# Reshaping a minibinder against an Akkermansia phosphatase

The binder covers a patch of protein built mostly from loops, with one helix along its edge. Arginines ring the patch, and in the middle a methionine sits beside a glycine-rich stretch of backbone. This surface belongs to our target, an IphP-type tyrosine/serine-protein phosphatase from Akkermansia glycaniphila.

Target sequence: MNVLPVPDDSWVILRPLGLPSGCVGTLFLMGMPGYHRADGSPKEAYGCLQKHGVDFLVNLVGISEMEERGAAYAEDWKAGRVPVDEALHFPLNDYAAPADARSFARLSHRMVARLKRGGSVAVHCANGMGRTGLLAVAVLMAMGVDRDEARASVRRAGSGVESQAQQEFLAGLEPMLRDGGCSAEVFA

The starting design, a 67-residue minibinder: NDDDNDGAFKSAEELKEFLDDIIAQYYPTKKDKLHFVKQFLNMMYKNGEISEETYKELLDYFKKELQ

Here is the predicted structure of the unmutated complex.
Amino acid sequence: MNVLPVPDDSWVILRPLGLPSGCVGTLFLMGMPGYHRADGSPKEAYGCLQKHGVDFLVNLVGISEMEERGAAYAEDWKAGRVPVDEALHFPLNDYAAPADARSFARLSHRMVARLKRGGSVAVHCANGMGRTGLLAVAVLMAMGVDRDEARASVRRAGSGVESQAQQEFLAGLEPMLRDGGCSAEVFA
Amino acid sequence: NDDDNDGAFKSAEELKEFLDDIIAQYYPTKKDKLHFVKQFLNMMYKNGEISEETYKELLDYFKKELQ
């Protein structure tokens, strides 16, 4: 019953998120490189990252989950072989709210700082939808976008918050995100 | 709705058109298109943003369209 993998040049695609006027950077939302590919190869995703000049990649997938769902990518990640200038690991459990709101807000502000300097930033979880969507909403809120508007923008980019816990987390996070001047100190 | 733009879709048809547009733009194969649609509809349903009837209707539509 198993079908042999067929080479397919339609790998994971980066989806740009609309940012507030005047922000010269670009934020891409994506699934985990290699996930849902027949051969499990992350290489097309790497090509997309390079083509779009992504210089900062945020990975929201825990090591065990990466090994289960994308072993080739997990190996490259652990070996530092993912072709981006900077990579950051911030593992989140699927469908769960982050355990540490302060560190999540600091991550959001670090991404905003890169975007305001004209950087190209990508964030991925497994499917590029829920956890990716959560962080994308937080980034927009940190840029001053109203929470409901931020959720709408992320949905138009094909991602979104997937659980009630994540929705409640964002509501509680909003004051920390509005306090943007403090974030630079903690991301160093 | 008037000025309430929280990302809610006004109808199943609006959601279908959105899904048609985004899969055409970002997902080149029928397999990738269907995978995205299944995940997006599941997210909408679990969040209570669409009814079970709308979820099943659109999933069936895209399964047929993308087979």

All structures and binding outcomes here come from computer prediction, not from measurement. Each mutant is built on, and compared with, the best design so far, called the reference. Mutations always refer to the binder.

## The N-terminal loop and first helix

The first mutant is D6L+I22V. The binder's Asp6, in the N-terminal loop, has no steady partner, while Ile22 in helix 1 just grazes the target's Arg156, Ala157 and Gly158. In the prediction, this mutant's binding falls far short of the reference, and no reliable bound arrangement emerges. Valine may withdraw an already marginal contact, though the leucine could equally be responsible.

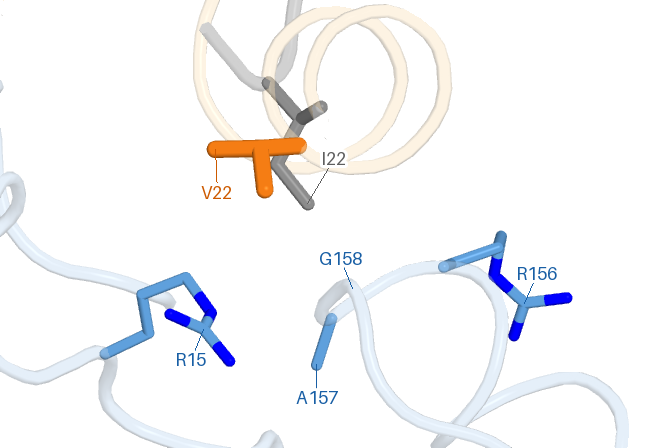
Close-up of I22V near the target's Arg15, Arg156, Ala157 and Gly158, with the old side chain in gray, the new one in orange and target residues in blue. Only one of the repeated predictions is pictured each time, with dashes for its possible hydrogen bonds; the text goes by what most predictions agree on, which may be fewer bonds.

I22M changes the same lightly touching isoleucine on its own. Carrying I22M, the binder is predicted to be stronger than the reference. Met22 packs against the target's Arg15, and the binder's Phe9 and Glu14 both pick up contacts with the target's Arg156. A longer, unbranched side chain probably reaches the greasy stem of Arg15 where isoleucine cannot. This mutant becomes the reference.

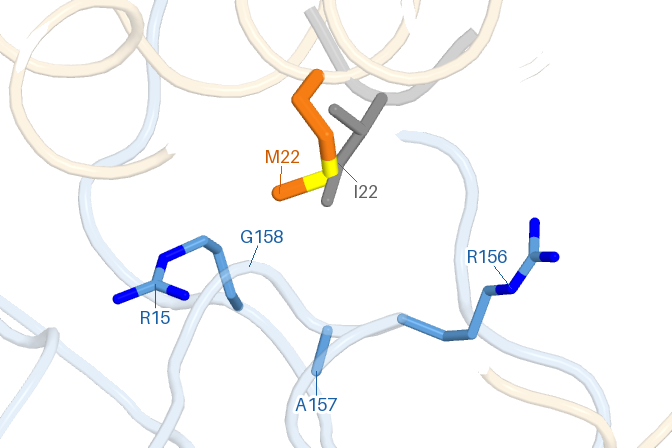
I22M beside the target's Arg15, Arg156, Ala157 and Gly158.

D6A trims the binder's Asp6, which now brushes the target's Ala152. The change decreases predicted affinity and is dropped. Ala6 brushes the same residue, and farther away the binder's Met43 gains packing on the target's Arg155 while Met44 loses it. These contacts offer no clear explanation.

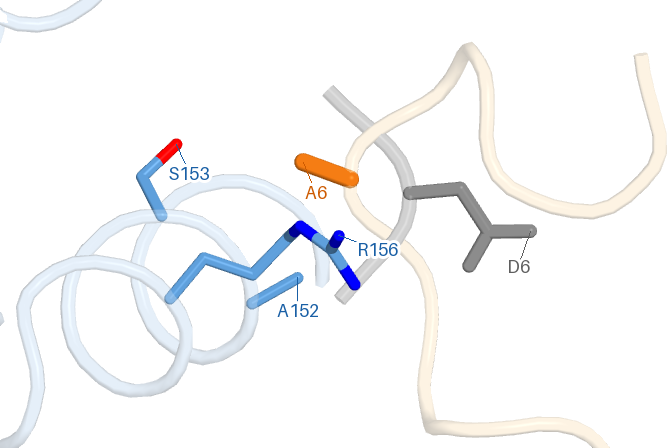
D6A near the target's Ala152, Ser153 and Arg156.

## Around the target's helix

E14I+Q39M+F40L alters both of the first two helices. The binder's Glu14 forms a salt bridge with the target's Arg156. Gln39 hydrogen-bonds to the target's Asn127 and Glu162, and Phe40 rests on the target's Met129, Arg155 and Gly158. Swapped into the reference, the trio severely impairs modelled binding, leaving the binder's position uncertain. Giving up a charge pair, hydrogen bonds and an aromatic ring together is plausibly too much, but the costs cannot be separated.

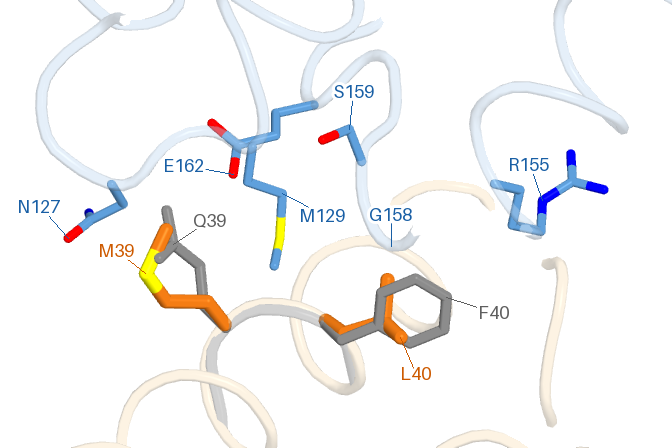
Q39M and F40L, overlaid on the reference's pose, with the target's Asn127, Met129, Arg155, Gly158 and Glu162.

Y27E+E49L changes two loop residues of the binder: Tyr27, which hydrogen-bonds to the target's Arg15, and Glu49, which pairs with the target's Arg155. Predicted affinity falls steeply, and the complex has no dependable geometry. Leucine cannot keep the salt bridge and glutamate lacks tyrosine's ring, so either loss may matter.

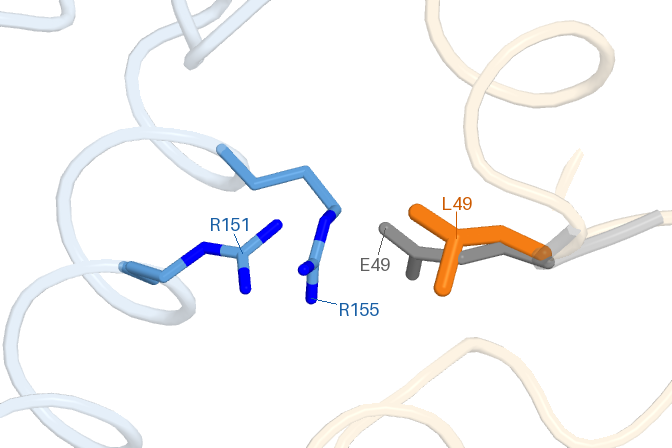
E49L, overlaid on the reference's pose, beside the target's Arg151 and Arg155.

In D6Y+F9L+F18K, the binder's Asp6 starts out barely in reach of the target's Ala152. Phe9 lies against the target's Arg155 and Arg156, and Phe18 against Arg156. The resulting complex is likely far looser than the reference's, and the model finds no convincing fit. Aromatic rings sit well against arginine, and this mutant removes two while adding a positive charge nearby. That is a reasonable suspicion, although no single mutation is isolated.

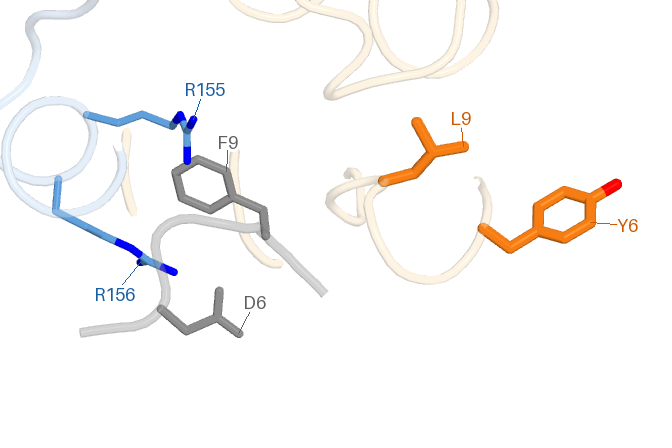
F9L and D6Y, overlaid on the reference's pose, near the target's Arg155 and Arg156.

## The second helix and its approach

D6N+Y27F+Q39R revisits three binder residues: Asp6 at the edge of the target's Ala152, Tyr27 bonded to the target's Arg15, and Gln39 bonded to the target's Asn127 and Glu162. This mutant's predicted binding outperforms the reference, and all three mutations are carried forward.

Arg39 forms salt bridges with the target's Asp94 and Glu162 and packs on Tyr95, Asn127 and Met129, despite the like charge of the target's Arg69 nearby. Phe27 packs on the target's Arg15, while Asn6 remains peripheral. The binder's Ala8 also gains packing, though some contacts disappear, including the salt bridge from its Asp32 to the target's Arg37. Arginine's reach to two acids is an appealing explanation, but the gain belongs to the trio.

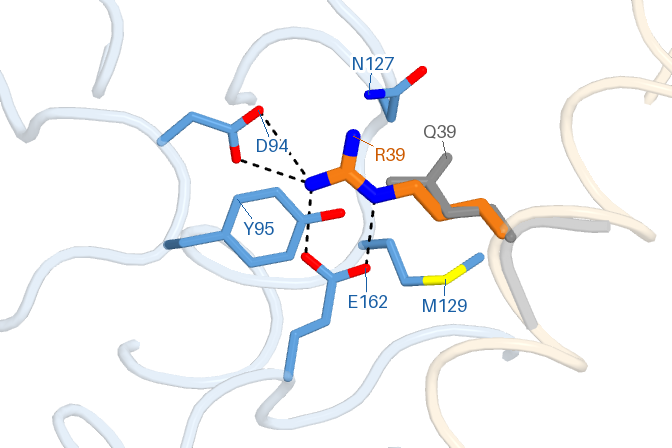
Q39R among the target's Asp94, Tyr95, Asn127, Met129 and Glu162.

D32Q replaces the binder's Asp32, which sits early in helix 2 against the target's His36. Carrying it, the binder is probably much weaker than the reference. Gln32 does make a hydrogen bond to the backbone of His36, a reminder that a new bond need not mean a better design. Aspartate's charge may suit this arginine-rich neighborhood, or its short side chain may help steady the start of the helix.

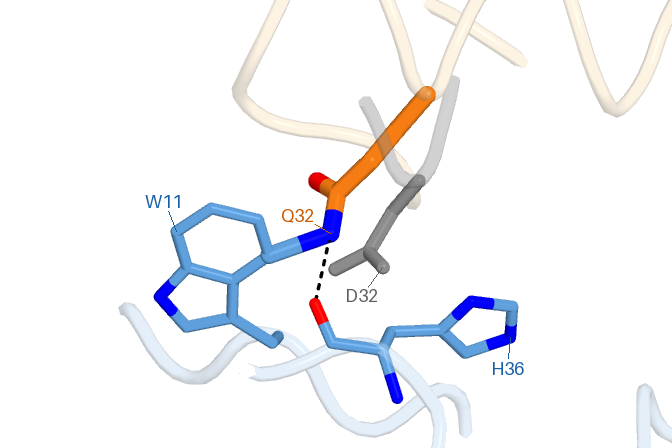
D32Q beside the target's Trp11 and His36.

Y26R+M43R replaces two well-connected binder residues. Tyr26 covers the target's Leu14, Arg15 and Pro16, while Met43 spans the target's Met129, Arg155 and the stretch from Ser159 to Glu162. The pair sharply decreases computed affinity, with no trustworthy placement of the binder. Each mutation puts a positive charge close to a target arginine and disturbs broad packing, so either could account for it.

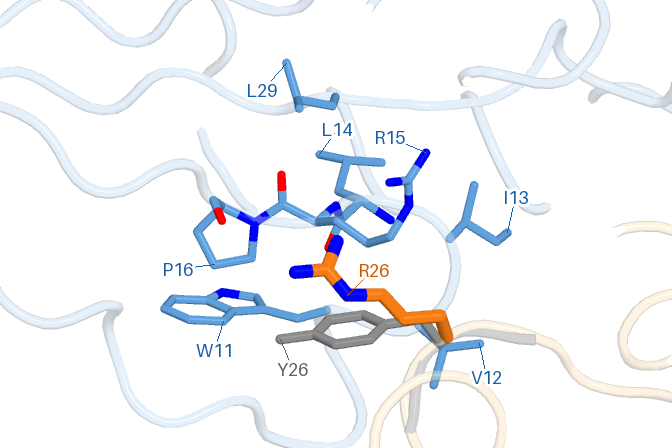
Y26R, overlaid on the reference's pose, with the target's Val12, Leu14, Arg15 and Pro16.

T29Q lies in the binder's loop leading to helix 2, where Thr29 only skims the target's Arg37. Swapped into the reference, it greatly impairs predicted binding. Gln29 skims the target's Ala38 instead, too small a shift to explain the result. Threonine may help shape the binder's own turn.

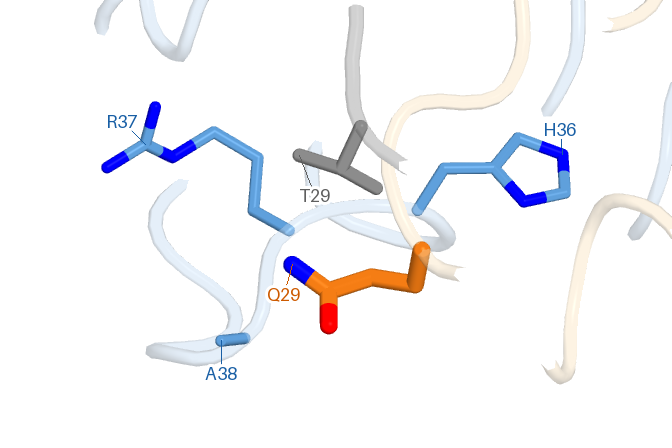
T29Q near the target's His36, Arg37 and Ala38.

P28Q+M43D changes the binder's Pro28, in faint contact with the target's Arg37, and the broadly packed Met43. Modelled affinity drops far below the reference. Gln28 has no steady partner. Asp43 keeps only the contact with the target's Glu162, bringing two negative charges together, and the binder's Arg39 stops packing on that glutamate. Lost packing and repulsion are likely contributors, though removing proline may also loosen the loop.

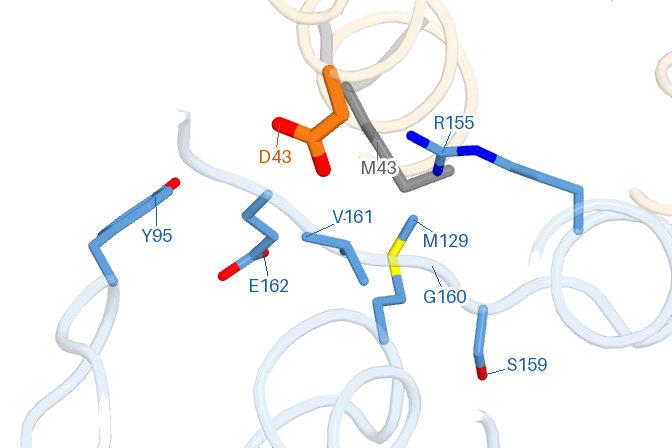
M43D with the target's Met129, Arg155, Ser159, Gly160, Val161 and Glu162.

M22Q+R39N alters the binder's Met22, now resting on the target's Arg15 and Ala157, and Arg39, which bridges the target's Asp94 and Glu162. The complex is likely much looser than with the reference, and its arrangement is unresolved. Asparagine is short and uncharged, so it cannot replace the salt bridges, while glutamine makes a greasy contact polar. Their separate effects are unknown.

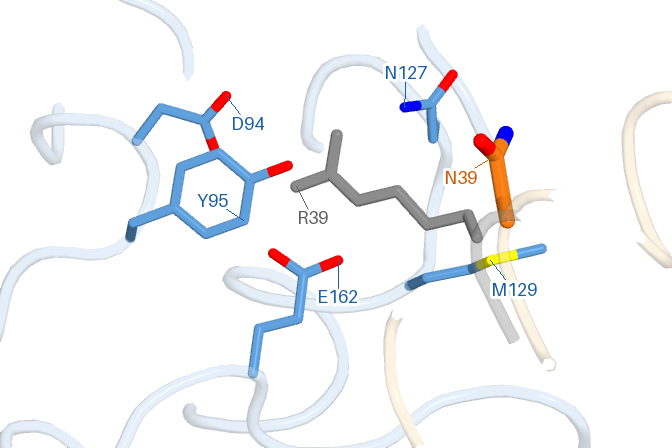
R39N with the target's Asp94, Tyr95, Asn127, Met129 and Glu162.

## The central patch and its margins

D4M+F40Y pairs the binder's Asp4, which has no lasting target contact, with Phe40, packed on the target's Met129, Arg155 and Gly158. The mutant is predicted to outperform the reference and takes its place. Met4 still finds no steady partner. Tyr40 keeps the packing on Met129 and Gly158 and hydrogen-bonds to the backbone of Arg155. The hydroxyl looks useful, although this pair alone cannot establish that.

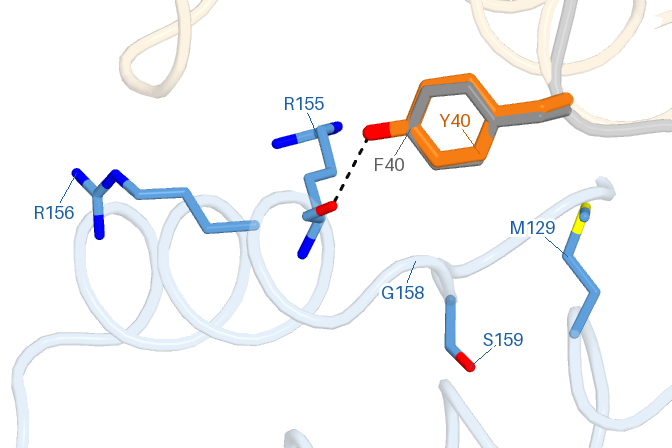
F40Y beside the target's Met129, Arg155 and Gly158.

Next comes D21E+F27Y+M44L. The binder's Asp21 and Met44 make no steady target contacts, and Phe27 now leans on the target's His36. Carrying these mutations, the binder probably binds about as well as the reference, which stays in place. Tyr27 retains the His36 contact, Glu21 stays clear of the target and Leu44 just reaches its Arg155. Elsewhere the binder's Asn47 gains a hydrogen bond to the target's Gln167, while Tyr26 loses packing on the target's Pro16. The chemistry changes little, which fits the result.

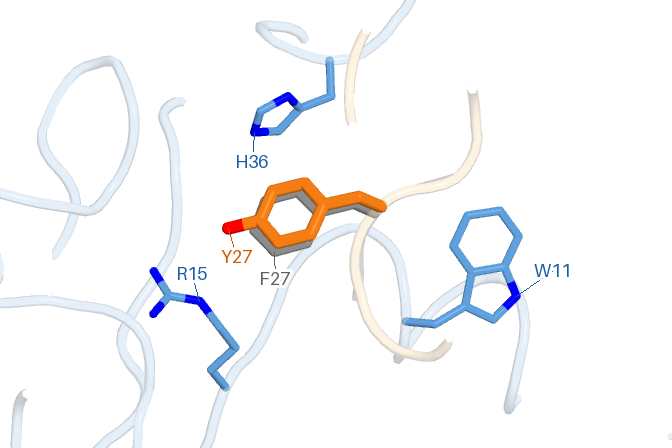
F27Y near the target's Trp11, Arg15 and His36.

Y40F removes only the hydroxyl that links the binder's Tyr40 to the backbone of the target's Arg155, leaving Met4 in place. This decreases predicted affinity, so tyrosine stays. Phe40 still packs on the target's Met129, Arg155 and Gly158 but cannot make the hydrogen bond. The single reversal isolates a benefit from tyrosine, most likely through that bond.

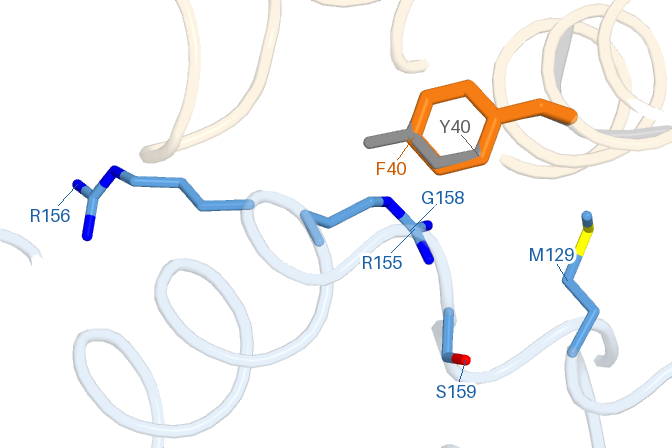
Y40F beside the target's Met129, Arg155 and Gly158.

Q25I+M44L+E53S involves the binder's Gln25, which grazes the target's Val12, and Met44 and Glu53, neither steadily engaged. Swapped into the reference, these mutations leave predicted binding essentially unchanged and are not kept. Ile25 still grazes Val12, Leu44 packs on the target's Arg155, and Ser53 in helix 3 remains uninvolved. These margins seem tolerant, and the added packing brings no evident net gain.

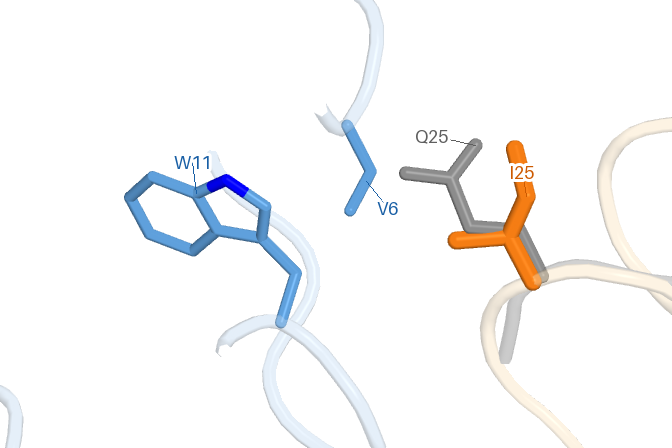
Q25I near the target's Val6 and Trp11.

M22I+F27Y+M43F changes the binder's Met22, packed on the target's Arg15; Phe27, on the target's His36; and Met43, on the target's Met129 and Ser159 through Glu162. Computed affinity falls far below the reference. Ile22 and Tyr27 make only glancing contacts, and Phe43 shifts to the target's Tyr95 and Glu162. The binder's Tyr26 and His35 lose contacts too. Isoleucine at 22 has already fared worse than methionine, and a rigid ring at 43 may follow the target's backbone poorly. Tyr27, present earlier in a neutral mutant, is a weaker suspect.

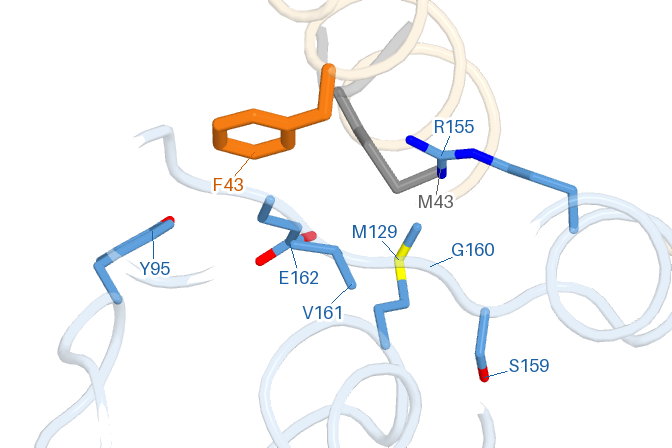
M43F with the target's Tyr95, Met129, Ser159, Gly160, Val161 and Glu162.

## What this surface asks of a binder

The best design carries D4M+D6N+I22M+Y27F+Q39R+F40Y. It is predicted to bind far better than the starting design, with a confidently modelled interface.

Final sequence: NDDMNNGAFKSAEELKEFLDDMIAQYFPTKKDKLHFVKRYLNMMYKNGEISEETYKELLDYFKKELQ

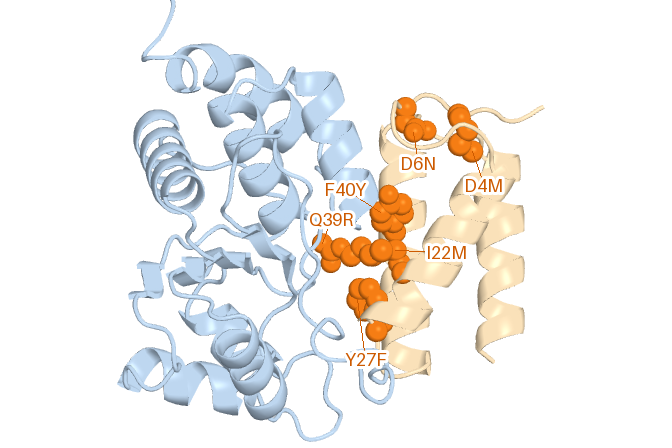
The final complex, with the target in pale blue, the binder in pale orange and side chains that differ from the start as orange spheres.

The predictions favor a second helix that covers the target's Met129 and glycine-rich loop with the binder's Phe36, Tyr40 and Met43. Position 40 does best with a ring plus a hydroxyl for the backbone of the target's Arg155. Position 43 appears to suit a flexible, nonpolar chain, and position 39 a long, positive one that reaches the target's Asp94 and Glu162, though neither was tested alone. The binder's His35 and Asn47 add hydrogen bonds on either side.

Around that center, the favored design meets the target's arginines with packing or opposite charge. The binder's Met22 and Tyr26 lie on the target's Arg15, Phe18 on Arg156, and Glu49 pairs with Arg155. Methionine's advantage over isoleucine at 22 is supported by a single mutation. At 27, either phenylalanine or tyrosine can cover the target's His36.

The predictions argue against glutamine in place of the binder's Thr29 or Asp32, and against alanine at 6, however modest those contacts look. On the weaker evidence of combined mutations, they also discourage charged or aromatic replacements for Met43, shorter side chains at 22 and 39, and exchanging the binder's arginine-facing rings for positive charges.